Client: The target is a DUF2147 domain-containing protein from Sphingomonadaceae: MRRLAALALLLAATPAAAQGPVAPPDPVFGTWANPKHSIEVRTALCGADLCGAIVAASPQAEQDARDAGIDRLIGIELLRDYRKTGDARWSGTVFVPDMGRSFTSRIVQVSPNLLRISGCILGGLICKSQDWTRV

The starting nanobody, numbered sequentially along its chain, is: QVQLVESGGGLVQPGGSLRLSCAASGFDFRYSVFNWYRQVPGQGLEWVTSISLSGSIKYADSVKGRFTVSRDNPKSTVSLQMNSLKPEDTGVYYCMAYNILLSPEYHWGQGTQVTVSS

A model of the two together, with the target as the first chain:
């Protein structure tokens, strides 16, 4: 009878058993500092996509942001909607707060401790990259 | 303590609608990423939808056009409006969240049963 099987499945469907800090299976997840070490971004899953938000900023970076009309850097989602496009590669959108603009972007994990994040224009013809290091 | 409590599940006929709610407490709702997952009988957990800090929304292909997710930061709630329900939507629906400013710790609700049957 389907009723008995349904009750057994309800007891087995407690995802709380998978709770707690679990190291992400992908090395792209972590906390990453920009080249100047003025901000740190934490990468995580947003559904099936990679996302990232600022979790730390230097006092100078916060002041520069306020001078540009940005009240608070912490919590800004810099990395948006990145979909995996191959081994160690993602494509999505990077938001640049001081420009108030978003760009098509790629992430390449060059090594366990180094992410290369690129912003591109003109359909990917012109790109500028930064290397971010794990903290 | 962080808590997520789902509600609004029930029995509905095919083509019907349900609105699920997830009430969150014990963490800063503004900096949290929210997801809905479902456990379909005989299958593993299936991601259904997410809503990011910036308000970006994604849906699984199987629910696009039928389900709508929303968040209400002042009320600390996330809602899932499910329209045009099908028997294959039957399952236990879980709200999942984490605060991206802290070390990622995924928080799950206990789930709410949705049954779509004649």
């Amino acid at each position: 009878m389907r009723r008995l099987a349904a009750l057994a499945l309800l007891l087995a469907a407690t995802p709380a058993a998978a709770q707690g800090p679990v190291a992400p299976p992908d090395p792209v997840f972590g906390t990453w500092a920009n080249p100047k070490h003025s901000i740190e971004v934490r990468t995580a899953l947003c559904g099936a996509d990679l996302c990232g938000a600022i979790v730390a900023a230097s006092p100078q970076a916060e002041q520069d942001a306020r001078d540009a009309g940005i009240d608070r850097l912490i919590g800004i989602e810099l990395l948006r909607d990145y979909r995996k496009t191959g081994d160690a590669r993602w494509s999505g959108t990077v938001f640049v707060p001081d420009m108030g603009r978003s760009f098509t972007s790629r992430i390449v994990q060059v090594s366990p401790n180094l992410l290369r994040i690129s912003g591109c224009i003109l359909g990917g013809l012109i790109c500028k990259s930064q290397d971010w290091t794990r903290v | 303590q962080v808590q997520l409590v789902e509600s609004g599940g029930g029995l509905v006929q095919p083509g019907g609608s349900l609105r699920l709610s997830c009430a969150a407490s014990g963490f800063d709702f503004r900096y949290s990423v929210f997801n809905w997952y479902r456990q379909v009988p005989g299958q593993g957990l299936e991601w259904v939808t997410s809503i990011s800090l910036s308000g970006s929304i994604k849906y699984a292909d199987s629910v696009k056009g039928r389900f709508t997710v929303s968040r209400d930061n002042p009320k600390s709630t996330v809602s899932l409006q499910m329209n045009s329900l099908k028997p294959e939507d039957t399952g236990v629906y879980y709200c999942m969240a984490y605060n991206i400013l802290l070390s990622p710790e995924y928080h799950w609700g206990q789930g709410t049963q949705v049954t779509v049957s004649s």

Consultant: All structures and outcomes here are computed predictions, not laboratory measurements.

Client: The first step makes Y31W and V33S in the nanobody's CDR1, and S52T and L53N in CDR2. What happens?

Consultant: The model cannot place the starting design confidently, so the old residues have no known contacts. Predicted binding is reduced. The variant's placement is also uncertain, leaving no structural explanation.

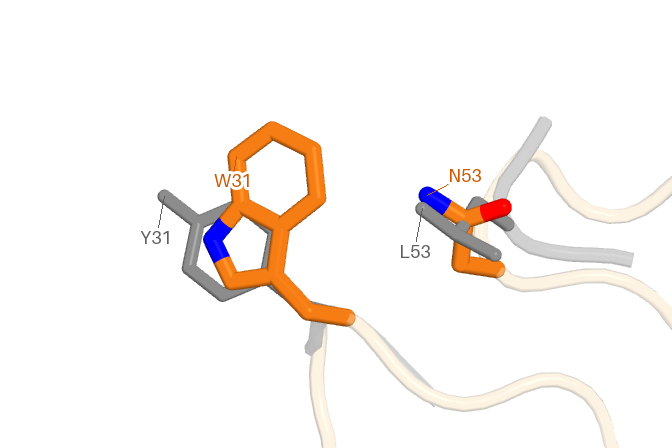
Y31W and L53N, with the old binder laid onto the new pose, show old side chains in gray and new in orange, while no target residue (blue in the close-ups) is near enough to draw. Dashes in these pictures mark polar contacts in a single prediction; the text goes by what most predictions agree on, which may be fewer bonds.

Client: What about V33Y, with S103G in CDR3?

Consultant: Again, neither old residue has reliable contacts. This variant is predicted to bind far better and becomes the working design. Y33 lies against target A44, C46, C51 and E77, and hydrogen-bonds to E77, while G103 grazes target R42. Tyrosine plausibly suits this patch by pairing a ring for small nonpolar residues with a hydroxyl for the acid, though glycine's flexibility may also contribute.

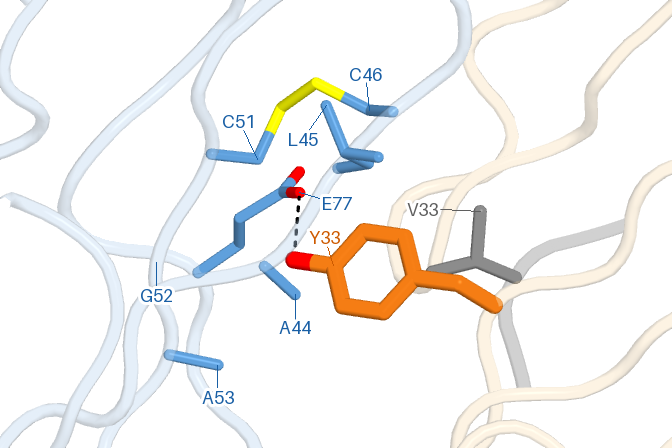
V33Y is shown with target A44, C46, C51 and E77.

Client: Next come Y31F and, in CDR3, Y98M, L101R and G103S.

Consultant: Y31 hydrogen-bonds to target R72 and rests on G75, and Y98 packs against target R42 and A44. L101 brushes target R42, V55 and I74, and G103 only R42. The variant ranks far worse, with no dependable pose. Losing the Y98 ring or bringing a positive charge near target R42 could be responsible.

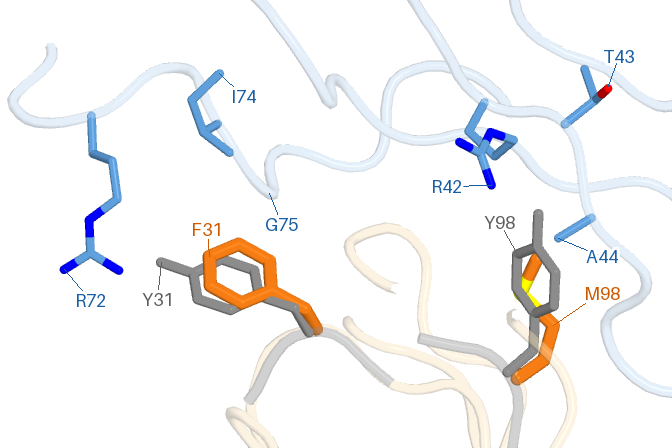
Y31F and Y98M are shown with target R42, A44, R72 and G75.

Client: And Y31S, Y33K and Y98H?

Consultant: These replace the tyrosines meeting target R72 and G75, the patch around E77, and R42 and A44, respectively. Predicted binding is greatly reduced. S31 loses steady contact, K33 only skims target C46, and H98 only skims target A44. The binder shifts, gaining framework contacts but losing hydrogen bonds from S54 to target E77 and from K58 to the target C46 backbone. The tyrosines probably help seat the loops.

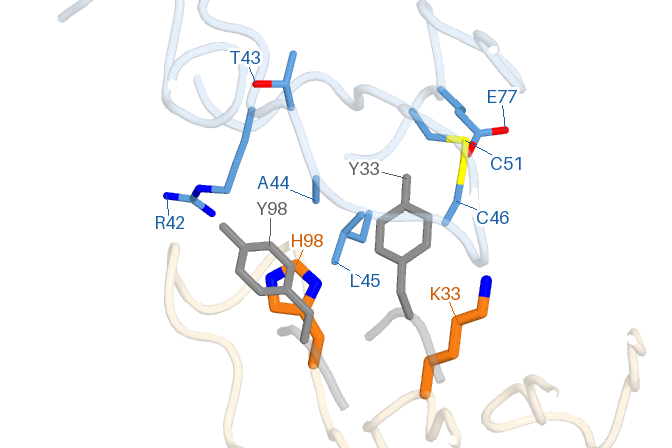
Y33K and Y98H are shown with target R42, A44, C46 and E77.

Client: How do Y33S, S50Y, S54V and Y98S fare?

Consultant: Y33 and Y98 cover the target around C46 and A44. In CDR2, S50 hydrogen-bonds to the target G47 backbone and S54 to target E77. The variant comes out far behind in the prediction and cannot be placed confidently. Removing both rings and the hydroxyls that bond to E77 likely costs too much.

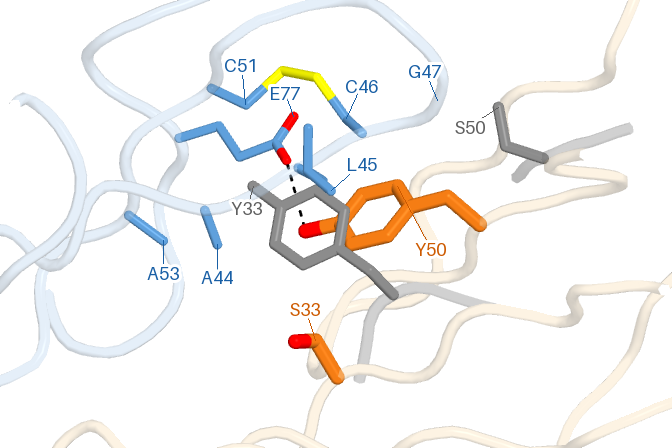
Y33S and S50Y are shown with target A44, C46, G47 and E77.

Client: What of I100P, E105D and Y106F, all in CDR3?

Consultant: I100 packs on target V55 and bonds through its backbone to R42. E105 has no steady partner, and Y106 rests on target P21 and P24. By the model, the variant is less likely to bind. P100 keeps the bond but packs on R42 instead of V55, D105 stays free, and F106 just grazes target A23. Lost nonpolar packing may outweigh the contacts gained in the other loops.

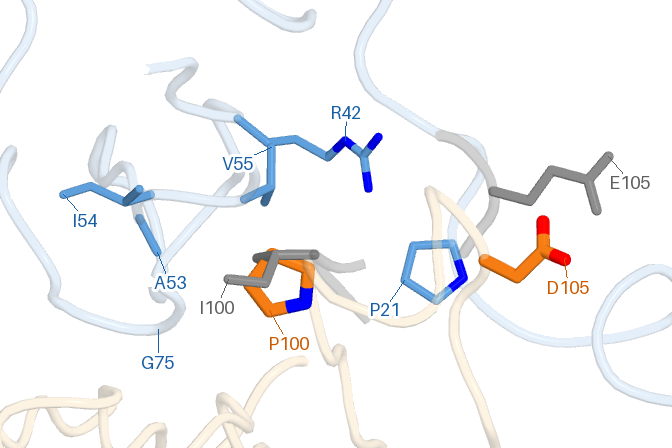
I100P and E105D are shown with target P21, R42 and V55.

Client: Suppose the mutations are Y31F, L53I and, in CDR3, P104T.

Consultant: Y31 meets target R72 and G75, L53 lightly touches target A53, G75 and E77, and P104 has no lasting contact. Predicted binding is improved, making this the working design. F31 keeps G75 without the R72 hydrogen bond, so that hydroxyl seems dispensable. I53 touches the same residues, and T104 stays free. The pose shifts, with I100 now packing on target R42, but the contacts don't clearly explain the gain.

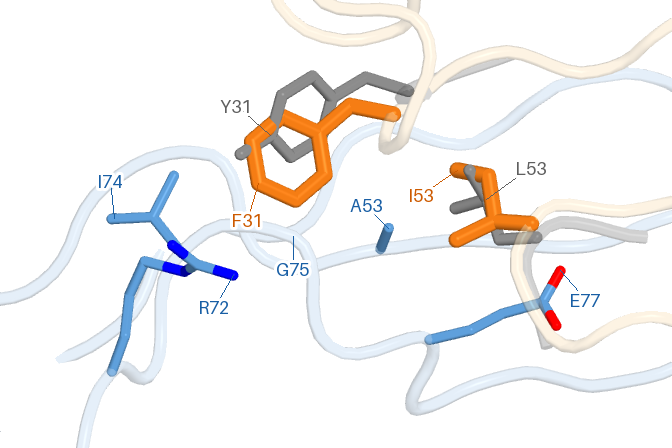
Y31F and L53I are shown with target A53, R72, G75 and E77.

Client: What do S50D and Y98Q do?

Consultant: S50 now only brushes target C46 and G47, and Y98 packs on target A44. The pair ranks worse. In a shifted pose, D50 packs on C46 and G47 and bonds to the G47 backbone. Q98 keeps A44 and bonds to the target L45 backbone, while L101 leaves target I74. The added hydrogen bonds may not repay the lost ring and nonpolar packing.

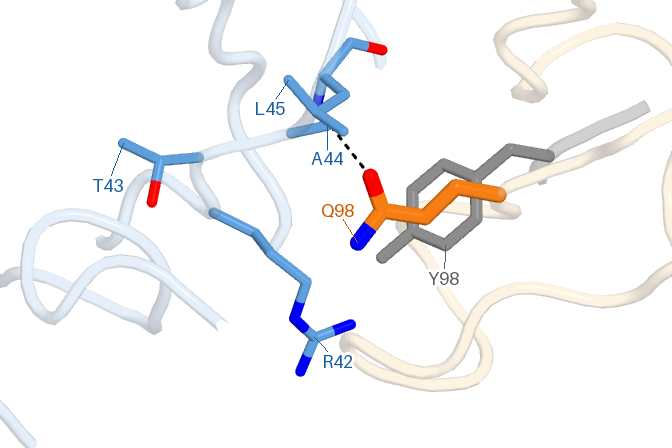
Y98Q is shown with target R42, A44 and L45.

Client: And Y33R, with S56V in CDR2?

Consultant: Y33 covers target A44, C46 and C51 and bonds to E77, while S56 hydrogen-bonds to target D81. The variant is predicted to bind far worse. R33 keeps C46 and forms a salt bridge with E77, but V56 loses steady contact. The pose moves, breaking the bonds from S54 to target E77 and from K58 to target C46. A salt bridge apparently cannot replace the ring and this polar network together.

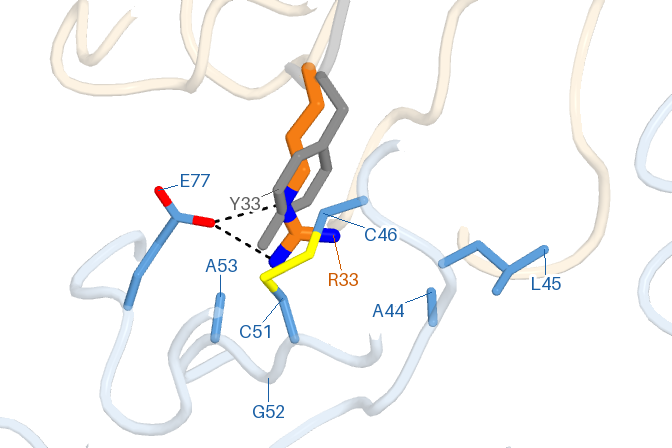
Y33R is shown with target A44, C46, C51 and E77.

Client: How about I53H and Y98T?

Consultant: I53 skims target A53, G75 and E77, and Y98 sits against target A44. Predicted binding is sharply reduced, and no reliable pose remains. Threonine may be too short to replace the ring, although histidine could also fit poorly.

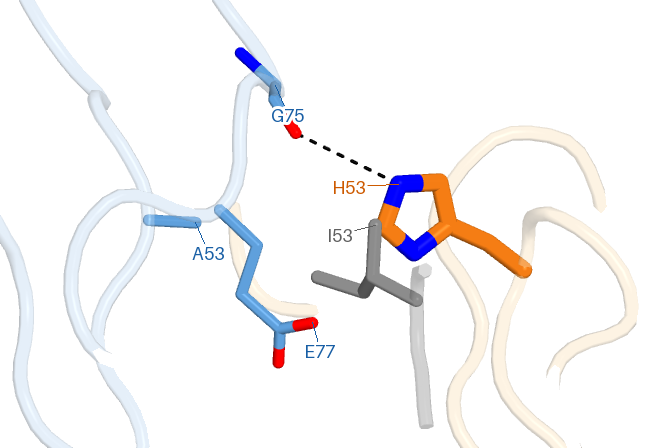
I53H is shown with target A53, G75 and E77.

Client: Consider F31V, with I100F and L102Q in CDR3.

Consultant: F31 rests on target G75. I100 packs against target R42, A53 and V55, with its backbone bond to R42, which L102 grazes. The variant ranks far worse. V31 and Q102 keep the old contacts, and F100 spreads onto target A44, C51 and G52, leaving V55. As the pose shifts, Y33 loses target C51 and E77, suggesting that the new ring crowds it out.

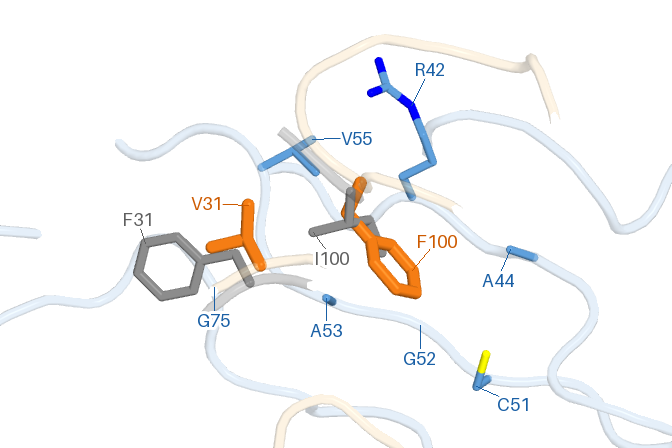
I100F and F31V are shown with target R42, A44, C51, V55 and G75.

Client: What happens with F34M in CDR1, plus S50D, S52T and I57T in CDR2?

Consultant: F34 and I57 have no steady target contact. S50 brushes target C46 and G47, and S52 brushes target C46 and E77. This set comes out ahead in the prediction and becomes the working design. The pose shifts, D50 packs on G47, and T52 also reaches lightly to target C51 and D81. M34 and T57 stay off the target. CDR2 may fit more snugly, but no single mutation can take the credit.

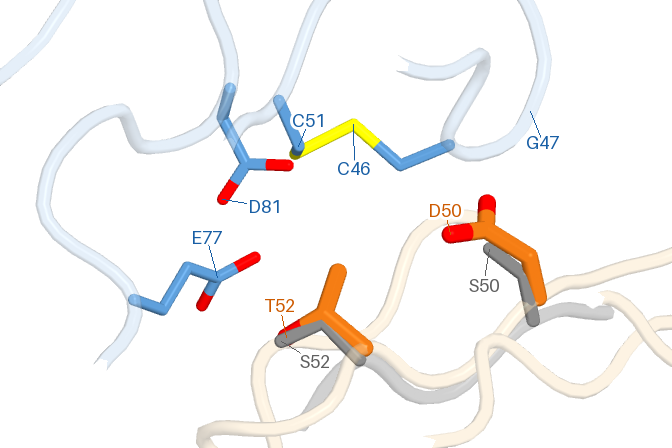
S52T and S50D are shown with target C46, G47, C51, E77 and D81.

Client: Then D28E in CDR1, with I53L and Y98Q?

Consultant: D28 has no steady partner, I53 grazes target A53, G75 and E77, and Y98 packs on target A44. The model makes this variant less likely to bind. E28 stays free, L53 presses on E77, and Q98 only brushes target A44 and L45. The pose shifts and loses hydrogen bonds from S54 to target R80 and from the L101 backbone to target R42, a plausible cost.

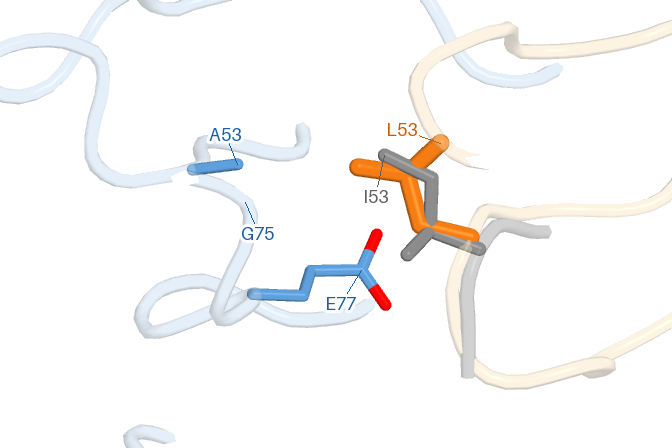
I53L is shown with target A53, G75 and E77.

Client: What about S32A in CDR1, with D50S, I53L and Y106L?

Consultant: S32 has no lasting contact, and D50 packs on target G47. I53 skims target A53, G75 and E77, and Y106 skims target P21 and L45. Predicted binding is greatly reduced. A32 and L53 change little, S50 bonds to the G47 backbone, and L106 packs on P21. The damage may lie elsewhere, as F31 loses target R72, and S54 and K58 lose their bonds to target R80 and C46.

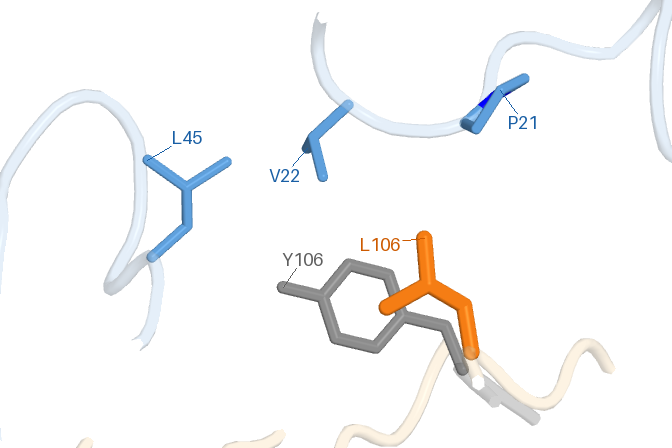
Y106L is shown with target P21, V22 and L45.

Client: And Y33W, D50Q, Y98V and I100Q?

Consultant: Y33 meets target C46, C51 and E77, D50 target G47, Y98 target A44, and I100 target R42 and A53. The variant comes out far behind in the prediction, with no trustworthy placement. Tryptophan lacks the hydroxyl for E77, valine is short and glutamine is polar, so several contacts may fail together.

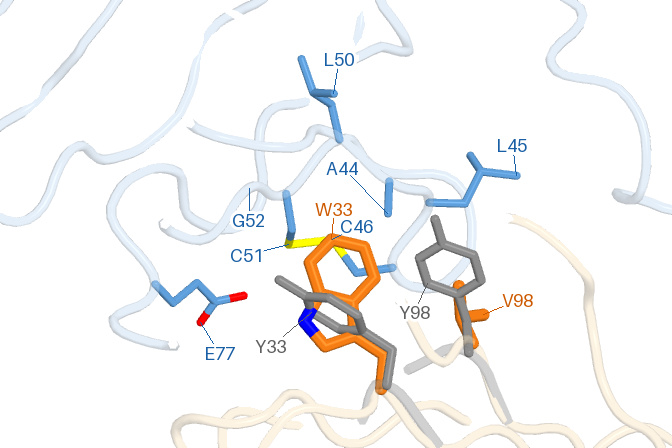
Y33W and Y98V, with the variant laid onto the earlier design's pose, are shown with target A44, C46, C51 and E77.

Client: What do I53L and Y98Q do without D28E?

Consultant: Again, I53 starts lightly against target A53, G75 and E77, and Y98 against target A44. The pair is predicted to bind worse. L53 packs on E77, and Q98 keeps A44 and bonds to the target L45 backbone. The shifted pose again loses the bonds from S54 to target R80 and from L101 to target R42, so that loss does not require D28E.

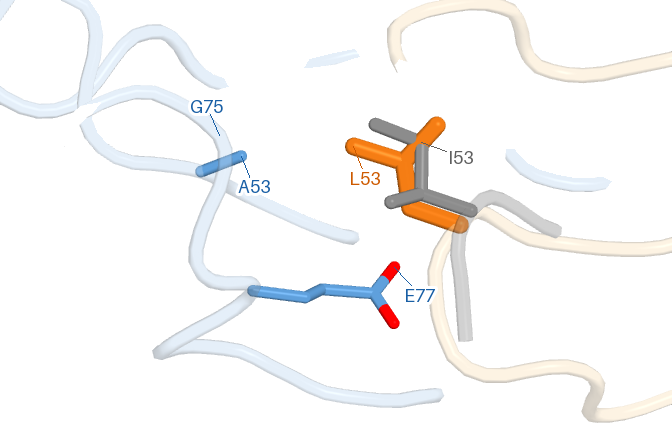
I53L is shown with target A53, G75 and E77.

Client: And Y98Q with its CDR3 neighbor N99D?

Consultant: Y98 packs on target A44, while N99 has no steady contact. This variant ranks worse. Q98 bonds to the target L45 backbone but gives up packing on A44, and D99 stays free. The pose shifts and L101 leaves target I74. Every variant with Q98 falls behind, which suggests the ring matters, although that mutation never appears alone.

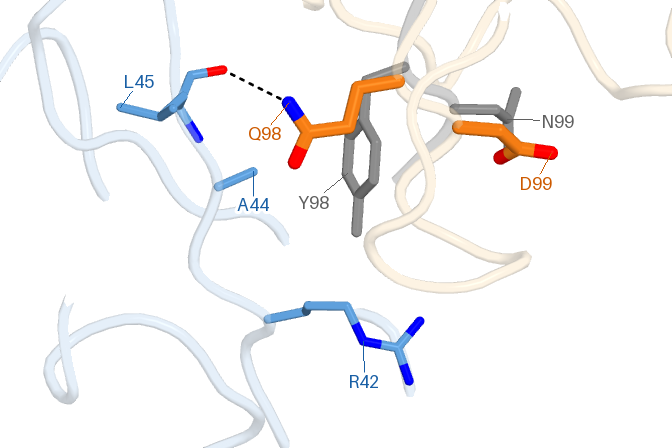
Y98Q and N99D are shown with target R42, A44 and L45.

Client: Which design is best overall?

Consultant: It carries Y31F, V33Y, F34M, S50D, S52T, L53I, I57T, S103G and P104T, has a confident modelled interface, and is predicted to bind far better than the start. Its sequence is: QVQLVESGGGLVQPGGSLRLSCAASGFDFRFSYMNWYRQVPGQGLEWVTDITISGSTKYADSVKGRFTVSRDNPKSTVSLQMNSLKPEDTGVYYCMAYNILLGTEYHWGQGTQVTVSS

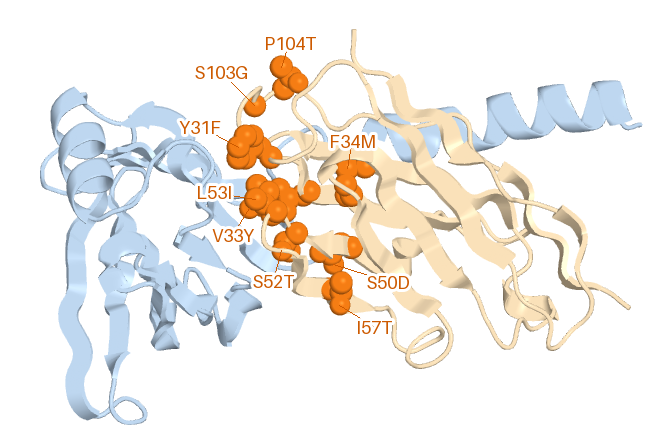
The whole final complex shows the target in pale blue, the binder in pale orange, and side chains that differ from the start as orange spheres.

Client: So what does this target want from a binder?

Consultant: The predictions favor tyrosine at binder position 33, covering target C46 and C51 and bonding to E77, and another at 98 against target A44. Position 31 can be a plain aromatic ring against target R72 and G75. Aliphatic I100 and L101 suit target A53, V55 and I74, while their backbones bond to target R42.

In CDR2, they favor small hydroxyl side chains, with S54 bonding to target E77 and R80, and S56 to target D81. Positively charged K58 pairs with target D49 and D81 and bonds to the C46 backbone. D50 and framework W47 rest on target G47.

They disfavor replacing either tyrosine, adding bulk at 100, or gaining a contact at the expense of the CDR2 hydrogen bonds. Since every step combines mutations, these preferences for individual positions remain inferences.